Researcher: The target is isochorismatase: MSQGKLIYDIADFYAEIAAILRITTEELAEFESPQEAGVDSVRLLTLSEKWRKRGIDVSFMELAERPGFTAWWELLSARMPVTECEHP

The starting nanobody, numbered sequentially along its chain, is: QVQLVESGGGLVQAGGSLRLSCAASGYVSDNDDYGWFRQAPGKEREGVAAMLTAIGKLLYADSVKGRFTISRDKGKNTVYLQMDSLKPEDTATYYCAAIINFGGPGGEMQWGQGTQVTVSS

Predicted starting complex, target first:
């Protein structure tokens, strides 16, 4: 029985970026952008592939052209699958 | 800082071919990553092709796979986009960009001025 998180939220987003950089989310928060924090082309490609496997259809190039954490989160949020378990 | 100048755009019939060129000057590294992007009127800009130079990987949008090829002539600091089997939906302004090495300050794309490609039916 596979356990899955029903909602991928902004905390999950920061945690995933911090993990690929091998730093804590506290350390990540000190940077203004993923690029400043050290997300290079290889890490960016890996992140994009991980997000696509979750059903969040974002590409390397879409992320590369967007500055900053906020723009990345906005893109991911717009591409998330609708869940039947969400309530108003 | 890198200056990028695109050329090679024009009017072509559907099924035809064009080759776009992107001349890079200024502070240029052999390890820089490059991409081609396009924007049609009334649409968001989209990525078309990328060259991840350090790992030797080429990426393409699904809509252009098998038809477009990105390449580089390091001796001339020039990146190319060979576009074959062109369709009217490929009509757009095409931009070359240096895909910023994201380990550095600023973290922004460097863009050219763009070159127009028009594909008629």

All structures and binding effects here are computed predictions, not measurements.

What does p.Leu52Phe do in the binder's CDR2?

Modeller: It gives a poorer predicted binder. Leu52 rests against the target's Leu45 and Phe60, whereas the mutant has no reliable placement, so its contacts cannot explain the loss. The starting design remains the parent.

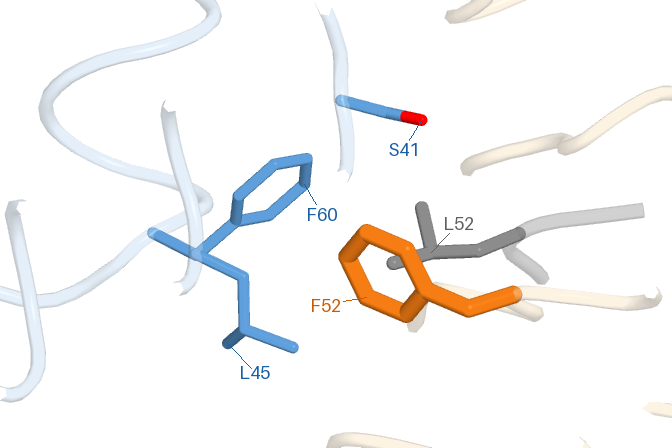
The p.Leu52Phe site, with the old side chain gray, the new one orange, and target Ser41, Leu45 and Phe60 blue. In every panel, a dashed line is a polar contact in that particular model; the text goes by what most predictions agree on, which may be fewer bonds.

Researcher: What about p.Val28Ile/p.Leu52Phe/p.Gly107Met, spanning all three CDRs?

Modeller: That is a large predicted gain, and it becomes the parent. The pose shifts, and Phe52 meets target Ser41, Leu45 and Phe60. Where Gly107 only grazes target Gln35, Met107 lies against Asp40, Ser41, Leu44 and Ala64 and makes a backbone hydrogen bond with Val39. The binder's Asn101 and Gly106 gain hydrogen bonds to the backbones of target Ser41 and Gln35, respectively. Position 28 has no lasting contact either way. Methionine plausibly fills space that glycine leaves empty, but no mutation can take sole credit.

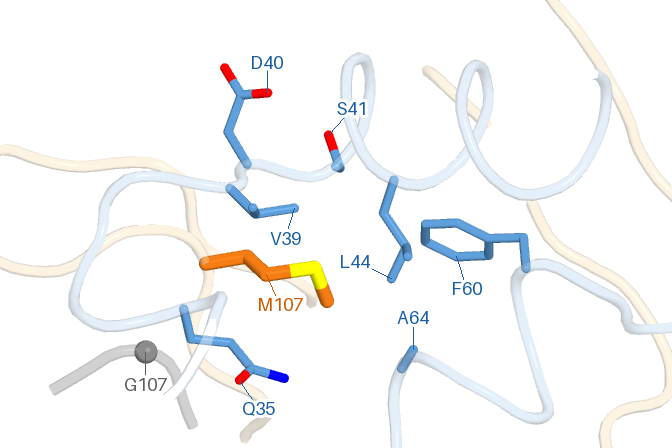
The p.Gly107Met site, old binder overlaid on the new pose, with target Val39, Asp40, Ser41, Leu44 and Ala64.

Researcher: How does p.Phe52Tyr/p.Leu59Val/p.Ile99Glu compare?

Modeller: It is predicted to bind far more weakly, with no dependable pose. All three parent residues touch target Phe60. Adding a hydroxyl and a charge near that ring while shortening the leucine probably spoils a hydrophobic cluster.

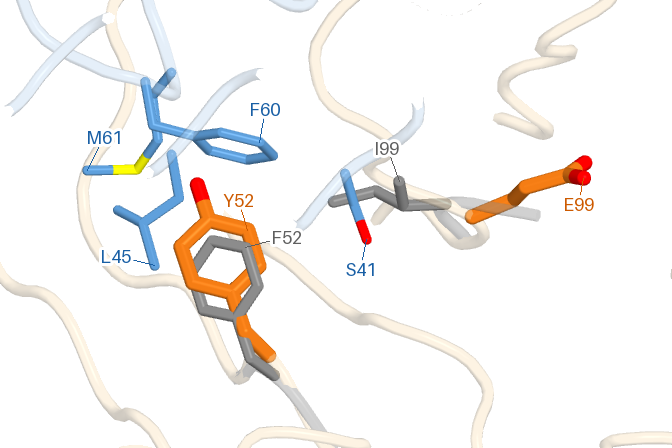
Mutations p.Phe52Tyr/p.Ile99Glu, overlaid on the parent's pose, with target Ser41, Leu45, Phe60 and Met61.

Researcher: And p.Ile99Ala/p.Asn101Phe, in CDR3?

Modeller: A large predicted loss, leaving the placement uncertain. Alanine has less reach toward target Phe60 than Ile99, and a phenylalanine side chain cannot reproduce Asn101's hydrogen bonding to target Ser41. Either could be responsible.

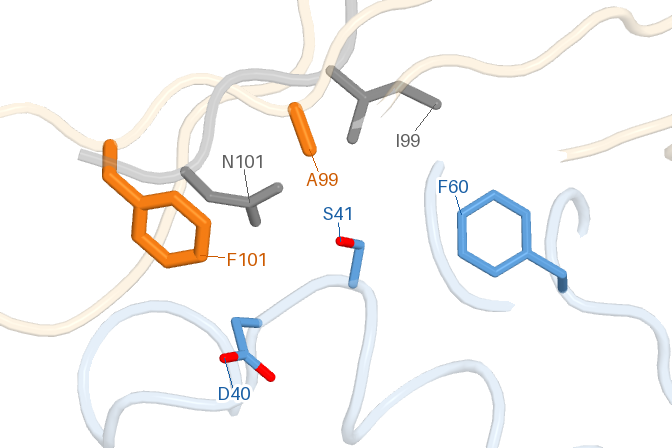
Mutations p.Ile99Ala/p.Asn101Phe beside target Asp40, Ser41 and Phe60.

Researcher: What does p.Asn101Gln do alone?

Modeller: It is computed to be strongly unfavorable, and no clear pose emerges. Glutamine keeps the amide but adds a methylene, which suggests that bonding to target Ser41 depends on asparagine's exact reach.

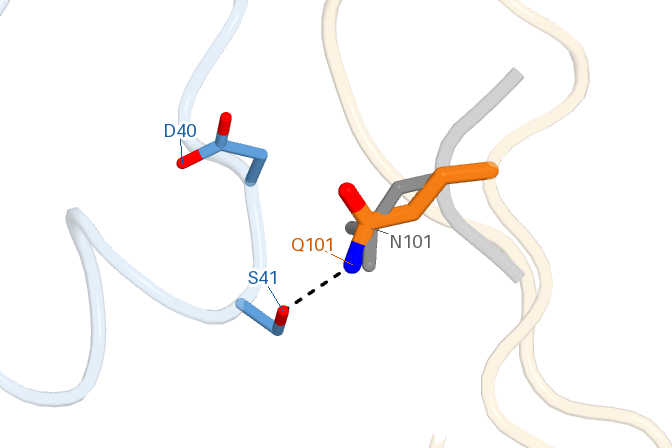
The p.Asn101Gln site with target Asp40 and Ser41.

Researcher: Back in CDR2, how does p.Phe52Pro fare?

Modeller: It is a much poorer predicted binder, without a settled placement. Proline removes the aromatic ring that covers target Ser41, Leu45 and Phe60, and its constrained backbone may also distort the loop.

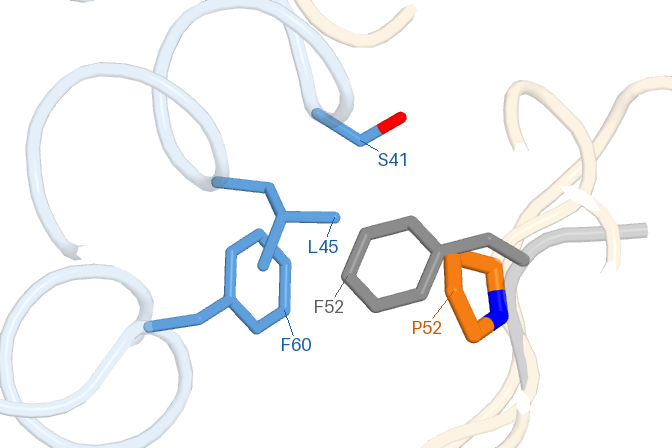
Mutation p.Phe52Pro, overlaid on the parent's pose, with target Ser41, Leu45 and Phe60.

Researcher: And p.Ile55Thr/p.Lys57Glu in the same loop?

Modeller: Predicted binding is far weaker, and the pose is unresolved. In the parent, Ile55 contacts target Val42, while Lys57 lies along target Leu45 and forms a salt bridge with Glu49. Threonine is less hydrophobic and glutamate could repel Glu49, though their effects are not separated.

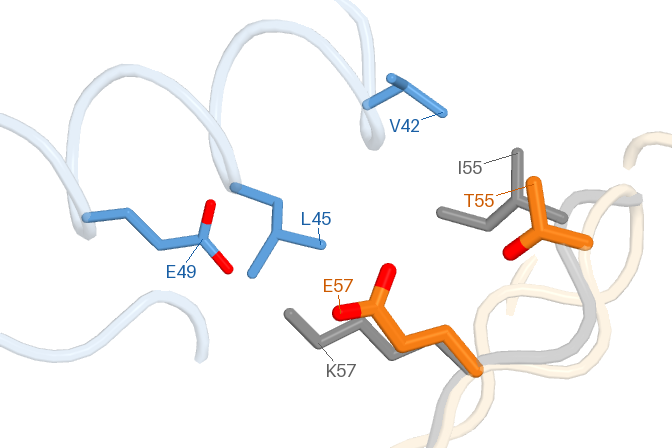
Mutations p.Ile55Thr/p.Lys57Glu, overlaid on the parent's pose, with target Val42, Leu45 and Glu49.

Researcher: What happens with p.Phe52Gly/p.Ile55Val/p.Leu59Tyr?

Modeller: It is a predicted loss, in a different pose. Tyr59 trades leucine's contact with target Phe60 for Val42, Leu45, Thr46 and a hydrogen bond to Glu49. However, Gly52 only brushes target Val42, and Val55 has no stable contact. The new interactions apparently fail to replace the old packing.

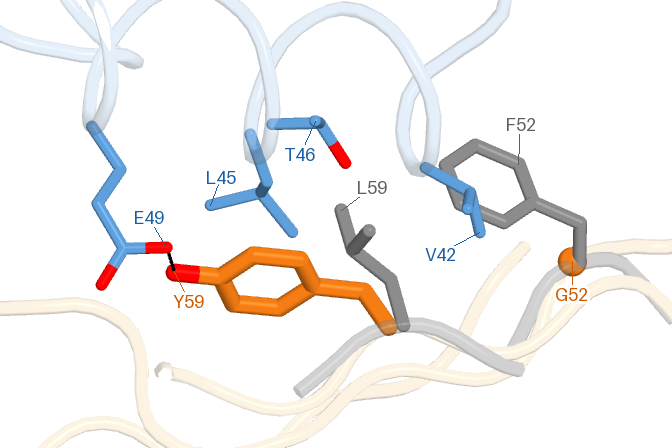
Mutations p.Phe52Gly/p.Leu59Tyr, old binder overlaid on the new pose, with target Val42, Leu45, Thr46 and Glu49.

Researcher: And p.Phe52Val/p.Leu59Trp/p.Pro105Tyr?

Modeller: This mutant is predicted to bind more weakly. Val52 keeps only target Phe60, Trp59 moves to target Ser59 and Met61, and position 105 stays peripheral. The binder's Met107 gains contact with target Gln35, but the backbone bonds to Gln35 and Val39 disappear, as does a salt bridge from binder Glu44 to target Arg66. Those losses may outweigh the added contacts.

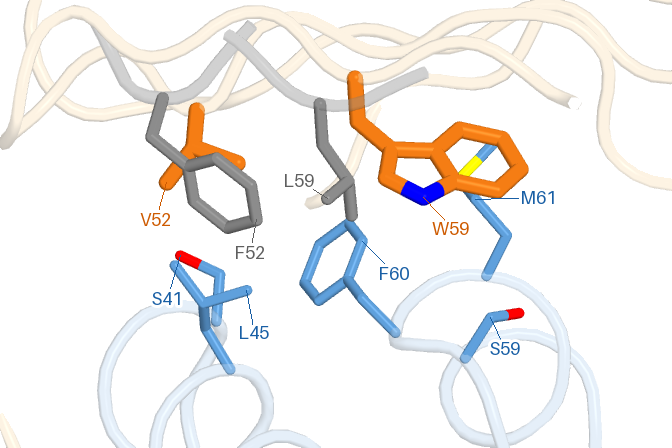
Mutations p.Phe52Val/p.Leu59Trp with target Ser41, Leu45, Ser59, Phe60 and Met61.

Researcher: What is the effect of p.Ile99Met?

Modeller: A large predicted loss, with no trustworthy pose. Methionine is also hydrophobic, so the fit against target Phe60 may depend on isoleucine's compact, branched shape.

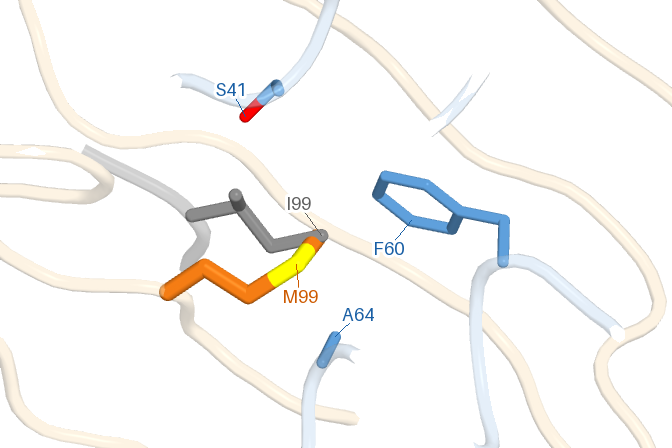
The p.Ile99Met site with target Ser41, Phe60 and Ala64.

Researcher: How about p.Phe52Leu/p.Gly106Asn?

Modeller: The pair is computed to be very unfavorable and cannot be placed reliably. Restoring leucine removes the ring beside target Phe60, while asparagine may restrict the backbone shape that lets Gly106 bond to target Gln35.

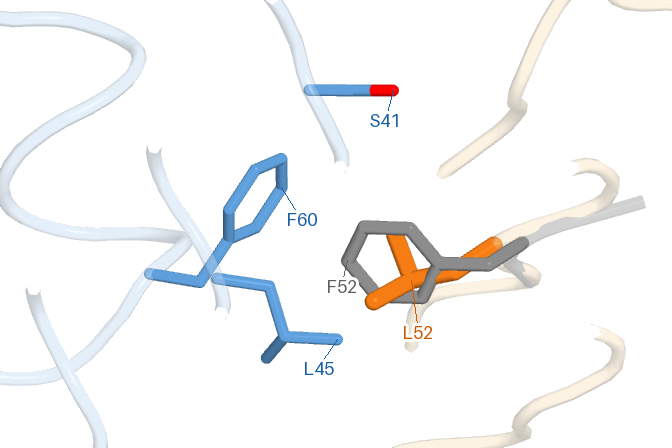
Mutation p.Phe52Leu, overlaid on the parent's pose, with target Ser41, Leu45 and Phe60.

Researcher: And p.Phe52Leu/p.Ile99Leu?

Modeller: A far poorer predicted binder, again of uncertain pose. Both positions contact target Phe60 in the parent and both stay hydrophobic, so shape seems to matter. Neither this mutant nor the previous one isolates the return to Leu52.

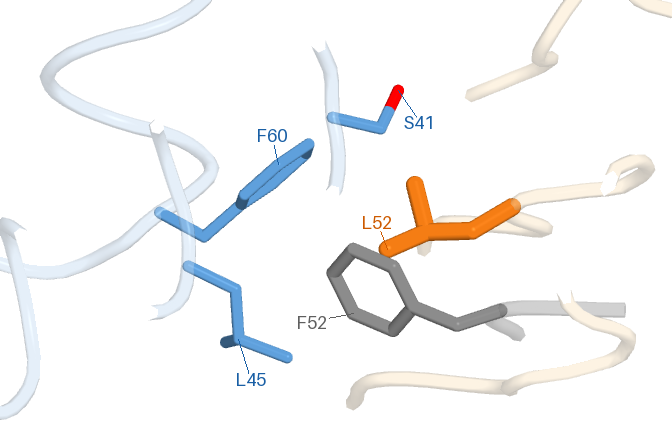
The p.Phe52Leu site with target Ser41, Leu45 and Phe60.

Researcher: What comes of p.Phe52Lys/p.Ile99Leu/p.Pro105Ala?

Modeller: It is predicted to bind much more weakly, with no convincing placement. Lysine would put charge beside the target's nonpolar Leu45 and Phe60. Reshaping Ile99 or replacing the lightly engaged Pro105 could also contribute.

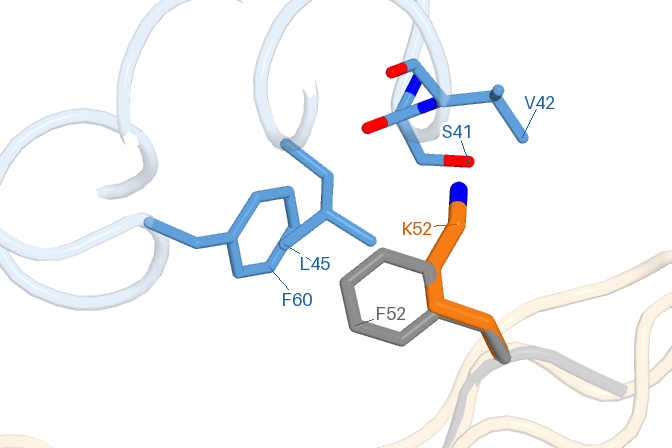
Mutation p.Phe52Lys, overlaid on the parent's pose, with target Ser41, Val42, Leu45 and Phe60.

Researcher: And p.Pro105Gly by itself?

Modeller: That is a better predicted binder and the new parent. Pro105 skims target Gln35 and Glu36, and Gly105 merely skims Gly38, but other contacts change. The binder's Gly106 switches its backbone bond from target Gln35 to Gly38, binder Met107 gains Gln35, and binder Ala50 gains target Phe60. Glycine's flexibility probably lets CDR3 settle more comfortably.

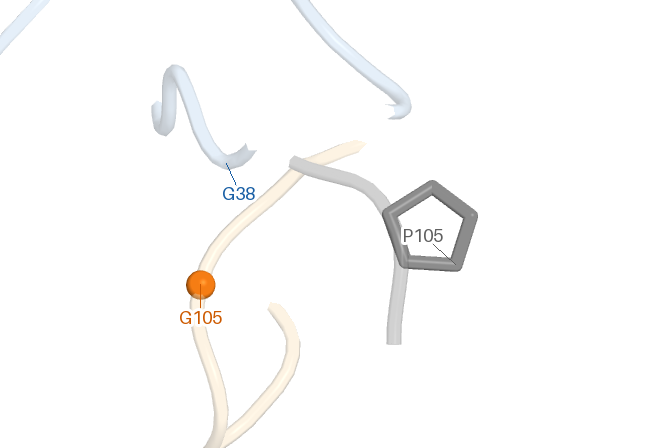
Mutation p.Pro105Gly, old binder overlaid on the new pose, with target Gly38.

Researcher: What about p.Gly106Asp next door?

Modeller: It brings a large predicted loss and an undefined pose. Gly106 bonds backbone to backbone with target Gly38. Aspartate may crowd that close approach or be repelled by the target's Glu36 and Asp40.

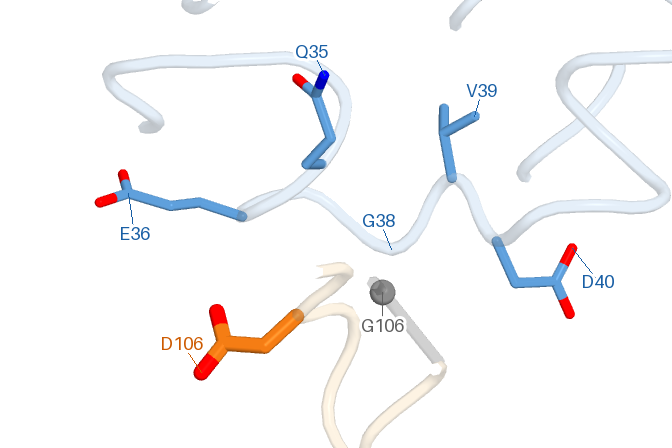
Mutation p.Gly106Asp, overlaid on the parent's pose, with target Glu36, Gly38 and Asp40.

Researcher: How does p.Ala54Lys/p.Lys57Ile fare in CDR2?

Modeller: It is predicted to bind more tightly and becomes the parent. Position 54 has no persistent contact before or after, and Ile57 gives up lysine's salt bridge to target Glu49 for a glancing touch on Leu45. The contacts do not explain this gain, but that bridge appears dispensable.

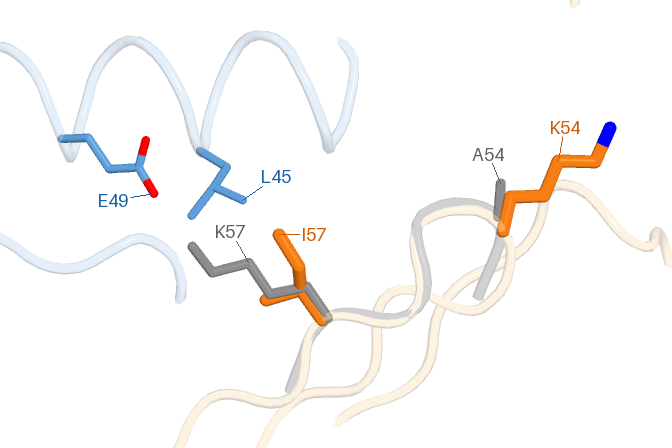
Mutations p.Ala54Lys/p.Lys57Ile with target Leu45 and Glu49.

Researcher: And p.Gly106His/p.Met107His/p.Met109Leu in CDR3?

Modeller: They are computed to be highly unfavorable, with no secure pose. Bulky, polar histidines may disrupt Gly106's bond to target Gly38 and Met107's fit against target Gln35, Asp40, Leu44 and Ala64. Leucine could also alter Met109's contact with Ala64.

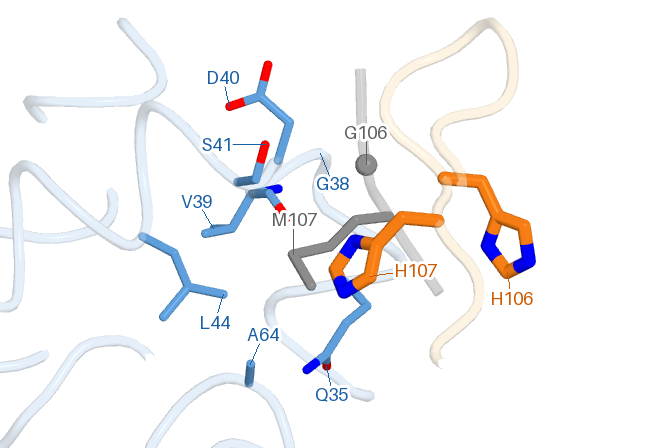
Mutations p.Gly106His/p.Met107His with target Gln35, Gly38, Asp40, Leu44 and Ala64.

Researcher: What does p.Leu59Ile/p.Gly105Leu/p.Met107Ile give?

Modeller: A much poorer predicted binder. Ile59 keeps target Phe60 and adds Met61, while Leu105 makes only faint contact. Ile107 touches target Gln35, Asp40 and Ser41 but misses Leu44 and Ala64, and binder Gly106 loses its bond to target Gly38. Shorter reach and a less flexible loop are plausible causes.

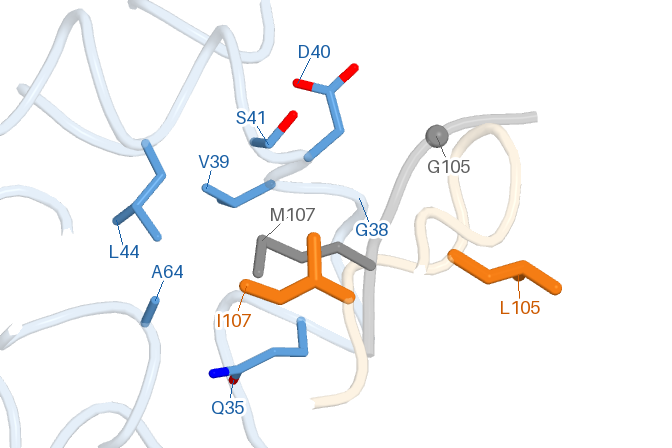
Mutations p.Gly105Leu/p.Met107Ile with target Gln35, Gly38, Asp40, Ser41, Leu44 and Ala64.

Researcher: And p.Met107Glu/p.Met109Phe?

Modeller: That is a large predicted loss, with the placement in doubt. Both methionines contact target Ala64 in the parent. Glutamate would bring negative charge near target Asp40 and Leu44, and phenylalanine may be too bulky beside Ala64.

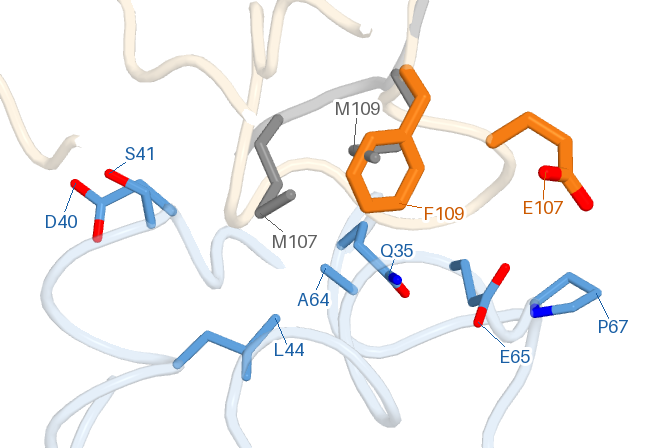
Mutations p.Met107Glu/p.Met109Phe, overlaid on the parent's pose, with target Asp40, Leu44, Ala64 and Glu65.

Researcher: Which design is best overall?

Modeller: The one carrying p.Val28Ile/p.Leu52Phe/p.Ala54Lys/p.Lys57Ile/p.Pro105Gly/p.Gly107Met. It is a far better predicted binder than the start, with a confidently modelled interface.

Its sequence is: QVQLVESGGGLVQAGGSLRLSCAASGYISDNDDYGWFRQAPGKEREGVAAMFTKIGILLYADSVKGRFTISRDKGKNTVYLQMDSLKPEDTATYYCAAIINFGGGGMEMQWGQGTQVTVSS

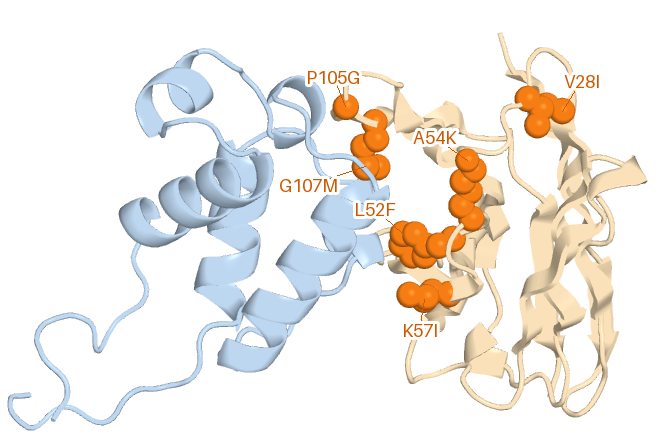
The final complex, target pale blue and binder pale orange, with side chains that differ from the start as orange spheres.

Researcher: What does this target want from a binder?

Modeller: The predictions favor a closely fitted hydrophobic cluster around the target's helical Phe60, supplied by binder Ala50, Phe52, Leu59 and branched Ile99. Phe52 depends on context, since it is unfavorable alone in the starting design. Target Ser41 takes short polar partners, the binder's Asp33 and Asn101.

In CDR3, they favor glycines at 105 and 106 for a backbone approach to target Gly38, a long, uncharged Met107 reaching target Leu44 and Ala64, and Met109 beside Ala64. In the framework, Phe37 and Trp111 lie against target Glu65, while the binder's Glu44 and Arg45 pair with target Arg66 and Glu65, although no mutant tests those positions.

The predictions argue against lengthening Asn101, replacing Ile99 with methionine, or putting proline at 52 or aspartate at 106. With less certainty, because the mutations come in combinations, they also argue against charge at 52, 99 or 107 and against an acidic residue facing target Glu49.